Engineer: The target is a 2'-5' RNA ligase from Hymenobacteraceae: MVAIVSLLDAQYSDKVNELIFSLEREFGLKGVQMTPYPHLTWLTVNDGSLHKLKATLGQAAGICCKFTIATTGLGVFPGEKPVLYIPVIRTVTVNDFHGQLHKAVGKVCQEIGPYYHPEVWMPHLSLALGDTTPEVVSKAILFLNRETYNWKTELDNITLLTKHDDLFLKDGVFPLVGDEVEDTIKLSSR

The starting minibinder is: SPPYGFESFGFSGSSGGSAGGNSEEDKELRALENRVLKAQSAFFRSDGDPSTRKKLEALAEEQREKAKKSKSGYAKMYLEKYEYIKKLIKAFQ

Co-folded model of the target and the binder:
């Protein structure tokens, strides 16, 4: 399995990692740290050629502009090992980018993770997973319910994460550069 | 989105909050965590360059030393963080 993500910028990566470190300190939650980069997952892929996938991602990134995402609140995917997360709002821009990426990857892969289908996808920034219980997540939510998570941040990349031992690490970073030509036209006066 | 079944949670017993924690050790733990967070961030942004790697290694050794000296439950936390940082550094080689 490989993951196709966008990494958060330095400011918001630090904000998410601060929360993750506090959950480790307070509750012993470390499972989410198998992926050390705070990120938004667009889709996962269980098959296909890594080379063809990287070519597809590079092409997609080359024609897509940077864009803003917005977050709000806290969420849980329930179960025996619940996932605690910060929801990302499905704006038109987010939906369009995700749909185009899902379609492009589907041309070179047969097994895209079913939770990433456009009809069911719940975009999120994970805070805890893998080593959770319903009881611990309930306590974590109470602990975190002291701040708003109403953030806006710019995404500027598509990044491929692959597994190395027990960690998911960068294996290709593809900058979103579709608006580079338009920068020369933008007026500086307002 | 559908509601979660919050009424299905079972709780057995309650533990009273203990205010008996060592506030100085807590302060030291949080200060070290902030230093680790910034060092890891720099390490990731530089794709593991030698300067940021050296700083992160030094903080890993500091975690190991605090684990040896700690007489509290924090000893396990320091050691686990040390092992995680060593795993990160190895993976970037």
């Amino acid at each position: 399995m490989v993951a196709i993500v966008s990494l958060l910028d330095a400011q918001y990566s630090d904000k998410v990692n601060e929360l993750i470190f506090s959950l480790e300190r307070e509750f012993g939650l470390k499972g989410v740290q198998m992926t050390p980069y705070p990120h938004l997952t667009w889709l996962t892929v269980n098959d296909g050629s890594l080379h063809k996938l990287k070519a597809t991602l590079g092409q997609a990134a080359g024609i897509c502009c940077k864009f803003t995402i917005a977050t709000t609140g806290l969420g849980v995917f329930p179960g025996e090992k619940p996932v605690l997360y910060i929801p990302v709002i499905r704006t038109v821009t987010v939906n369009d980018f995700h749909g185009q990426l899902h379609k492009a990857v589907g041309k070179v892969c047969q097994e895209i993770g079913p939770y990433y289908h456009p009809e069911v996808w719940m975009p999120h920034l994970s805070l805890a997973l893998g080593d959770t219980t319903p009881e611990v997540v309930s306590k974590a939510i109470l602990f975190l319910n002291r701040e708003t998570y109403n953030w806006k941040t710019e995404l500027d990349n598509i990044t491929l994460l692959t597994k190395h031992d027990d960690l998911f690490l960068k294996d290709g970073v593809f900058p979103l550069v579709g608006d580079e030509v338009e920068d020369t036209i933008k007026l500086s006066s307002r | 989105s559908p509601p979660y079944g919050f009424e299905s949670f079972g709780f057995s017993g309650s533990s009273g909050g203990s205010a008996g924690g060592n506030s100085e050790e807590d302060k030291e733990l949080r200060a070290l965590e902030n230093r680790v967070l910034k060092a890891q961030s720099a390490f990731f942004r530089s794709d593991g360059d030698p300067s940021t790697r050296k700083k992160l290694e030094a903080l890993a050794e500091e975690q190991r030393e605090k684990a040896k000296k700690s007489k509290s439950g924090y000893a396990k936390m320091y050691l686990e963080k040390y092992e995680y940082i060593k795993k990160l550094i190895k993976a970037f080689q």

Analyst: All structures and binding effects here are predictions, not measurements, and may be mistaken.

Engineer: How does p.Arg45Asn, in the binder's first helix, fare?

Analyst: It ranks far worse than the start. Arg45 lies against target Ala10, whereas the shorter asparagine finds no lasting partner, and binder Leu29 also loses touch with target Arg25. Arginine's reach may matter in this setting. The starting design remains the template, the best design so far, on which each mutant is built.

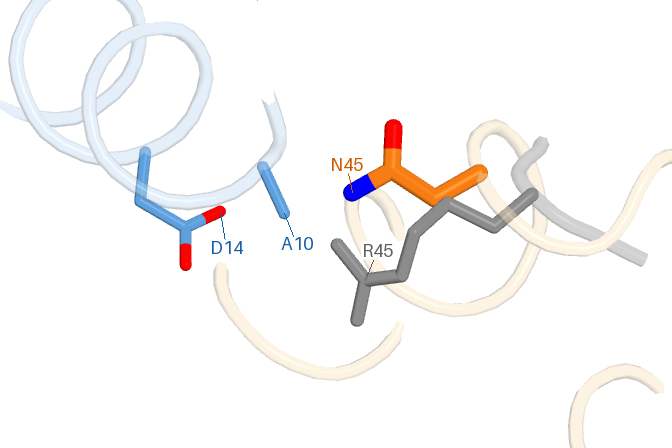
The p.Arg45Asn swap is shown near target Ala10 and Asp14, with the old side chain gray, the new one orange and target residues blue. In every panel, a dashed line is a polar contact in that particular model; a bond that most other predictions lack is treated as absent in the text.

Engineer: What about p.Leu37Met/p.Ser41Lys/p.Asp47Gln, in that helix and the following loop?

Analyst: The calculation strongly disfavors it. Leu37 covers target Asp14, Asn17, Glu18 and Phe21, while methionine meets Glu24 instead. Binder position 41 trades a hydrogen bond to target Asp14 for a salt bridge to Glu18 and contact with Phe21. Gln47 hydrogen-bonds to target Lys170 but lacks aspartate's charge pairing, and binder Glu33 loses its salt bridge to target Arg25. The helix seems to sit differently, though no single swap can be blamed.

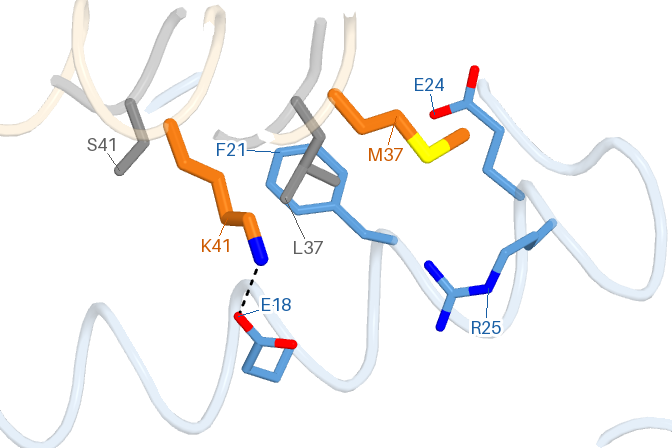
The p.Leu37Met/p.Ser41Lys swaps appear with target Glu18, Phe21, Glu24 and Arg25, the old binder overlaid on the new pose.

Engineer: And p.Ser15Gly/p.Leu29Tyr/p.Glu80Asp, spread over the N-terminal loop and the first and third helices?

Analyst: This mutant ranks far better and becomes the template. Ser15 has no stable contact, while glycine brushes target Phe27, Gly28 and Asp131, and neighboring binder Gly16 gains a backbone hydrogen bond with target Phe27. Tyr29 rests on target Arg25 as leucine does. Asp80 keeps the salt bridge to target Lys30 and also packs against it. Glycine's flexibility may let the loop settle closer, but the gain belongs to the three swaps together.

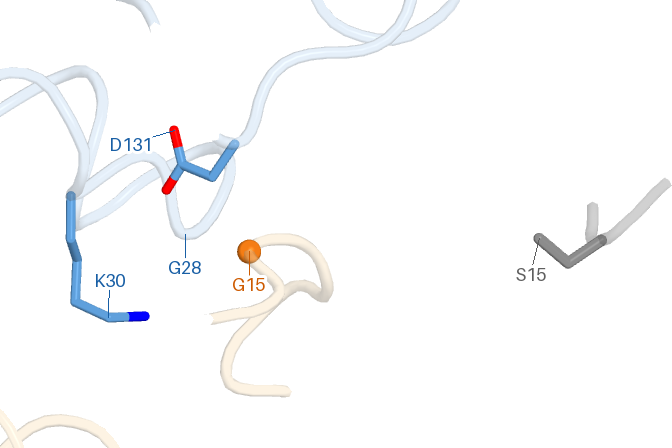
The p.Ser15Gly swap is seen with target Gly28, Lys30 and Asp131, the old binder overlaid on the new pose.

Engineer: What does p.Phe44Leu do, late in the first helix?

Analyst: It is favored by the calculation and joins the template. Leucine keeps the packing against target Pro36 and Tyr37, although a backbone hydrogen bond to target Lys170 disappears. A smaller hydrophobic side chain may fit this patch more comfortably, but the contacts alone don't explain the gain.

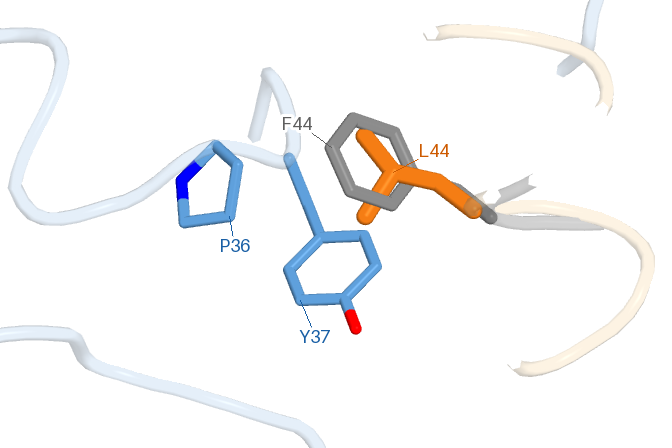
The p.Phe44Leu swap is shown beside target Pro36 and Tyr37.

Engineer: And the same exchange in the N-terminal loop, p.Phe11Leu?

Analyst: It ranks about the same, so the template keeps Phe11. A backbone hydrogen bond to target Lys81 gives way to packing against target Met34 and Gly130, perhaps an even trade.

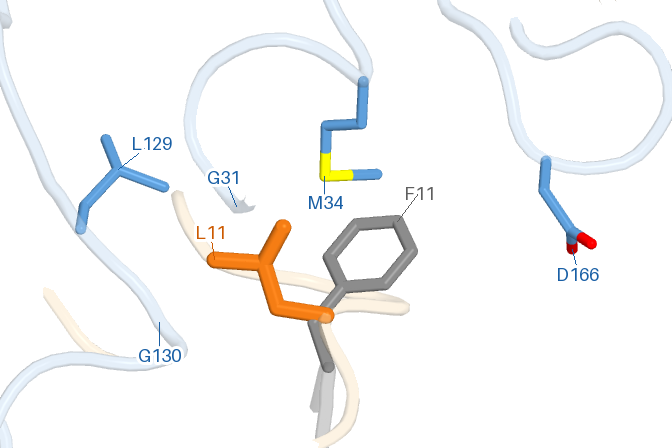
The p.Phe11Leu swap appears among target Gly31, Met34, Leu129, Gly130 and Asp166.

Engineer: How about p.Val36Leu in the first helix?

Analyst: The calculation has no clear preference, and Val36 stays. Valine only grazes target Phe21. The longer leucine packs against that ring, as binder Lys81 now does too, but the extra coverage brings no evident benefit.

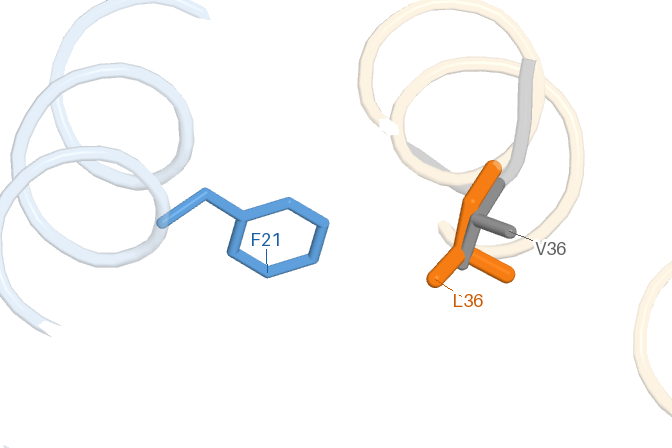
The p.Val36Leu swap is drawn with target Phe21.

Engineer: Where does p.Tyr4Ile/p.Arg45Asn/p.Tyr84His land?

Analyst: About level with the template, which stays. In the loop, Tyr4 contacts target Phe77, Tyr115, Met122 and His124 and hydrogen-bonds to the Val120 backbone, while isoleucine merely skims target Thr41. Asn45 gives up target Ala10 and a salt bridge to Asp14. In the third helix, His84 still touches target Gln33 but loses the hydrogen bond to its backbone. The pose shifts, and binder Lys87 gains a salt bridge to target Asp166, which may compensate. So Arg45 is not required in every setting.

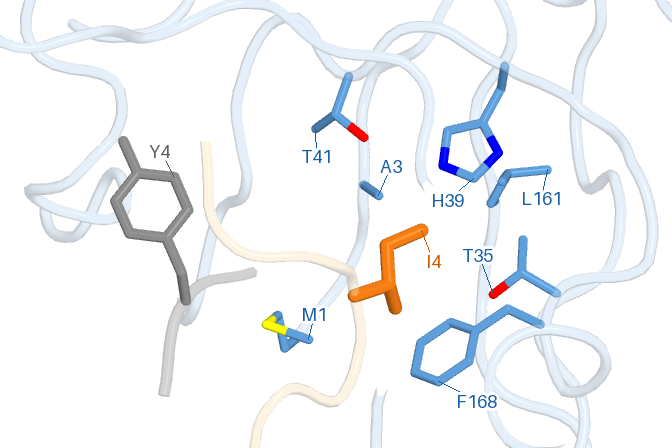
The p.Tyr4Ile swap is shown with target residues including Met1, His39 and Thr41, the old binder overlaid on the new pose.

Engineer: What happens with p.Pro2Asn, near the tip of the chain?

Analyst: Its rank is essentially unchanged, and it isn't carried forward. Pro2 lies against target Tyr115 and makes a backbone hydrogen bond to it. Asparagine meets target Val83 instead, while binder Tyr4 picks up target Tyr116. The tip seems to have several comparable resting places.

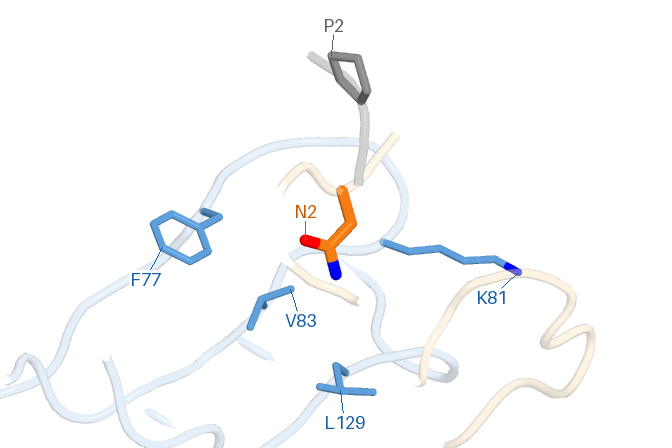
The p.Pro2Asn swap appears with target Phe77, Lys81, Val83 and Leu129, the old binder overlaid on the new pose.

Engineer: And p.Gly16Ser, farther along that loop?

Analyst: It is neither favored nor disfavored, so Gly16 remains. Glycine lightly touches target Phe27 and Gly28, and serine holds no steady contact. Binder Tyr4 also loses target Phe77, Tyr115 and the Val120 hydrogen bond. The contacts don't explain why that costs so little.

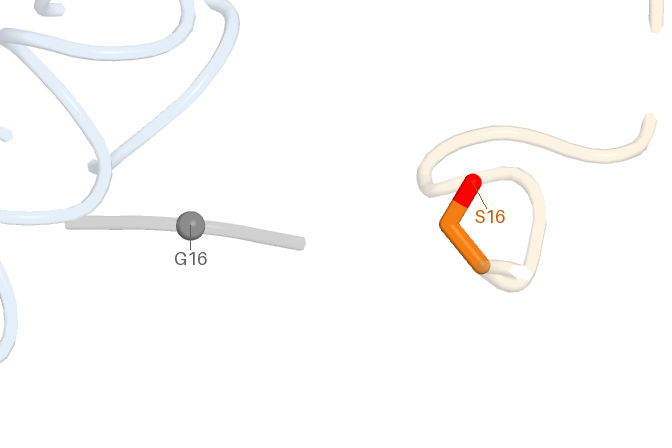
The p.Gly16Ser swap is shown with the old binder overlaid on the new pose and no target residue near enough to draw.

Engineer: How does p.Met77Tyr/p.Lys87Leu/p.Phe92Arg do, all in the third helix?

Analyst: It ranks far worse and is dropped. Tyr77 stays on target Arg25 and adds a hydrogen bond to its backbone. Leu87 keeps target Leu167 but puts a nonpolar group against Asp165, and Arg92 brings a charge to hydrophobic target Leu169. Elsewhere, binder Glu33 and Lys81 lose packing on target Arg25 and Glu24, respectively. Mismatched polarity is a plausible cause, though no swap is isolated.

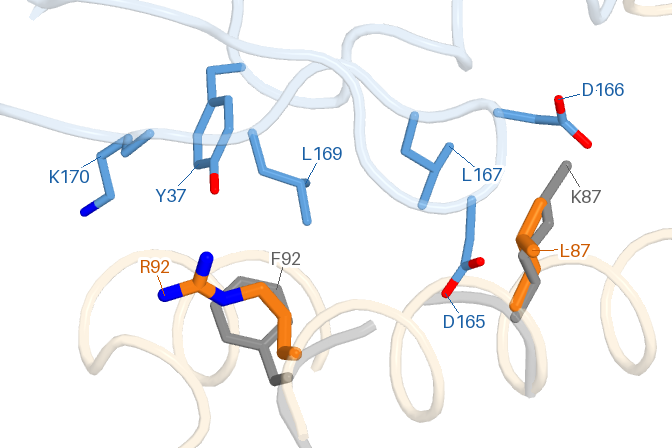
The p.Lys87Leu/p.Phe92Arg swaps are drawn with target residues including Asp165, Asp166, Leu167 and Leu169.

Engineer: What of p.Tyr4Met/p.Asp26Arg/p.Phe92Leu?

Analyst: It roughly ties with the template and isn't adopted. Met4 retains much of tyrosine's packing and makes a backbone hydrogen bond to target Tyr116. In the first helix, Arg26 takes over binder Arg30's salt bridge to target Glu26, but sits near the like charge of target Arg25. Leu92 stays nonpolar while only brushing target Tyr37 and Leu169, so close packing there appears dispensable.

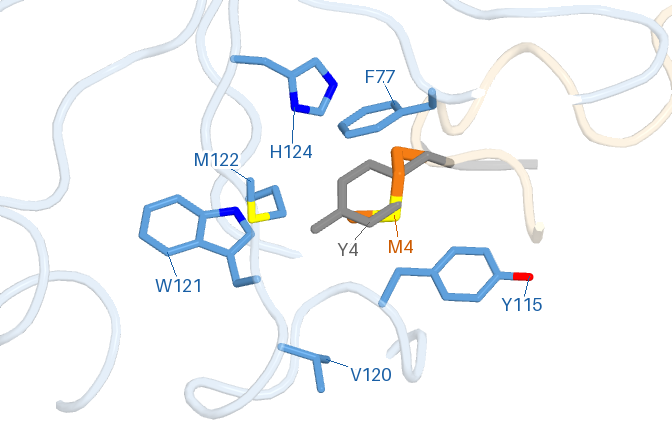
The p.Tyr4Met swap is seen among target Phe77, Tyr115, Val120, Trp121, Met122 and His124.

Engineer: And p.Glu7Gln/p.Arg30Gln/p.Ser41Met, in the loop and first helix?

Analyst: That mutant is heavily disfavored by the calculation, so the template stands. Gln7 lets go of target Leu129. Gln30 remains on target Arg25 without the charge repulsion, but forfeits the salt bridge to Glu26. Met41 replaces the hydrogen bond to target Asp14 with glancing contacts. Both mutants that enlarge Ser41 rank far worse, suggesting that a small polar residue suits this spot, although both carry other swaps.

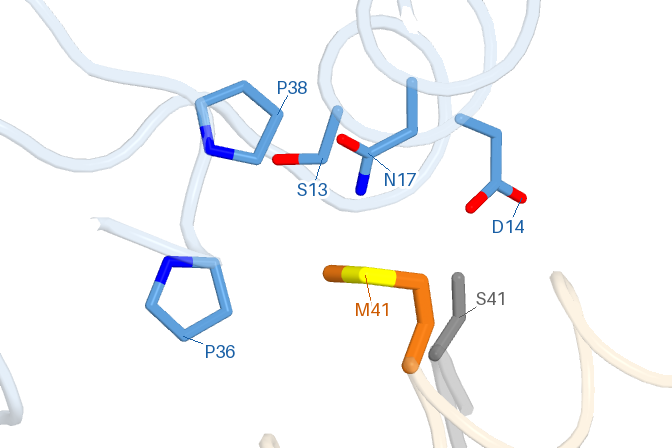
The p.Ser41Met swap is shown with target Ser13, Asp14, Asn17, Pro36 and Pro38.

Engineer: How is p.Tyr4Phe/p.Lys81Asn/p.Leu88Tyr ranked?

Analyst: Far worse, and it isn't kept. No reliable pose emerges, so its contacts are unknown. In the template, binder Lys81 pairs with target Glu24 and Leu88 rests on target Pro36. Removing that charge or crowding the proline might unseat the third helix. Phe4 lacks tyrosine's hydroxyl, but other mutants lose it without an overall penalty.

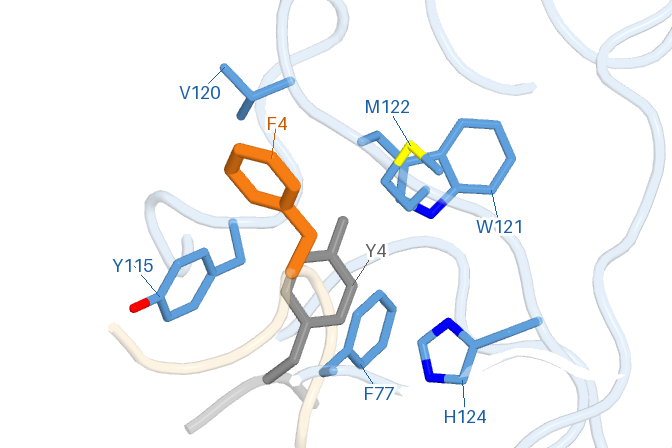
The p.Tyr4Phe swap is laid onto the template's pose, near target Phe77, Tyr115, Val120, Met122 and His124.

Engineer: What about adjacent loop swaps, p.Gly5Leu/p.Phe6Tyr/p.Glu7Asp?

Analyst: The rank hardly moves, and the template is unchanged. Phe6 nestles against target Met1, Ala3, His39, Thr44 and Phe168, whereas tyrosine just grazes target Leu129. Leu5 and Asp7 make only faint contacts, and binder Lys87 gains packing on target Asp166. This stretch of loop may contribute less than its contacts suggest.

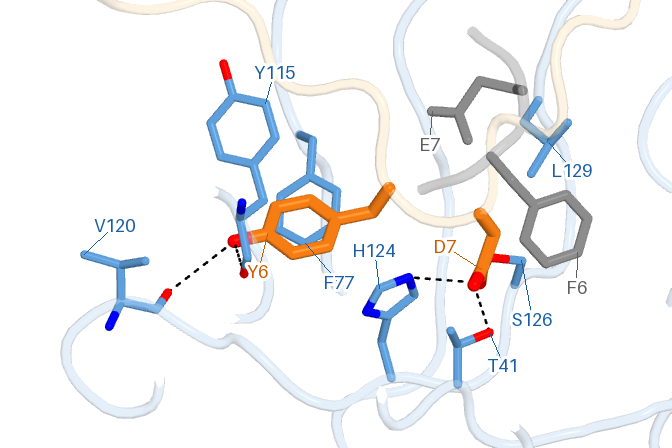
The p.Phe6Tyr/p.Glu7Asp swaps appear with target residues including Thr41, His124 and Leu129, the old binder overlaid on the new pose.

Engineer: And p.Phe6Met alone?

Analyst: It ranks on a par with the template, which keeps Phe6. Methionine leaves the aromatic ring's site for target Gly130, while binder Glu7 loses target Leu129 and binder Phe11 loses its hydrogen bond to target Lys81. Again, the loop seems to tolerate rearrangement.

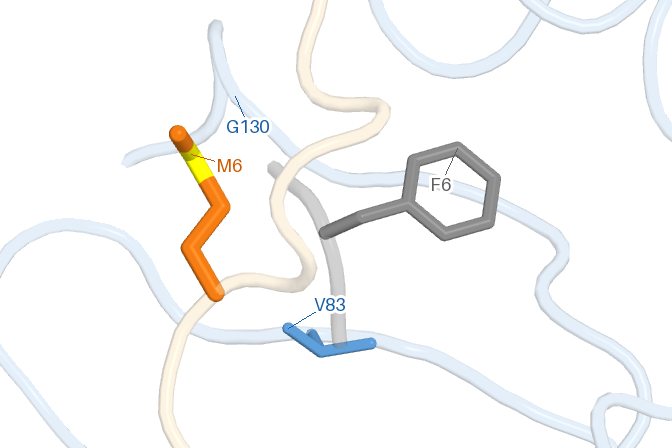
The p.Phe6Met swap is shown with target Val83 and Gly130, the old binder overlaid on the new pose.

Engineer: Which design ranks best overall?

Analyst: The template carrying p.Ser15Gly/p.Leu29Tyr/p.Phe44Leu/p.Glu80Asp ranks far better than the start and has a confidently predicted interface. Its sequence is: SPPYGFESFGFSGSGGGSAGGNSEEDKEYRALENRVLKAQSAFLRSDGDPSTRKKLEALAEEQREKAKKSKSGYAKMYLDKYEYIKKLIKAFQ

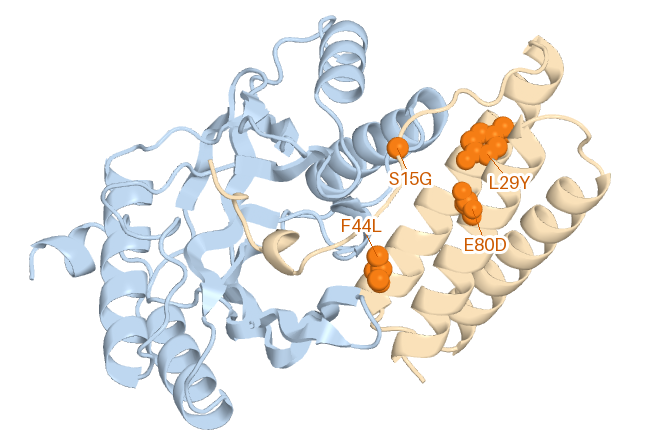
The whole final complex shows the target in pale blue and the binder in pale orange, with side chains that differ from the start as orange spheres.

Engineer: So what does this target want from a binder?

Analyst: The predictions favor two helices combining hydrophobic packing with matched charges. On the first, binder Leu37 covers target Phe21, small polar Ser41 bonds to target Asp14, and leucine at 44 is preferred to phenylalanine against target Pro36 and Tyr37. Binder Arg30, Glu33, Arg45 and nearby Asp47 pair with target Glu26, Arg25, Asp14 and Lys170, respectively. On the third helix, Asp80 and Lys81 pair with target Lys30 and Glu24, while nonpolar Leu88 and Phe92 meet target Pro36 and Leu169. Binder Gly15, Tyr29 and Asp80 are favored as a set, and much of the N-terminal loop accepts varied side chains.

The predictions argue against shortening binder Arg45 to asparagine on its own, at least in the starting design. More tentatively, since the evidence comes from combined swaps, they disfavor bulk at binder positions 41 and 88, a charge at 92, and removing the charges at 30, 47, 81 or 87.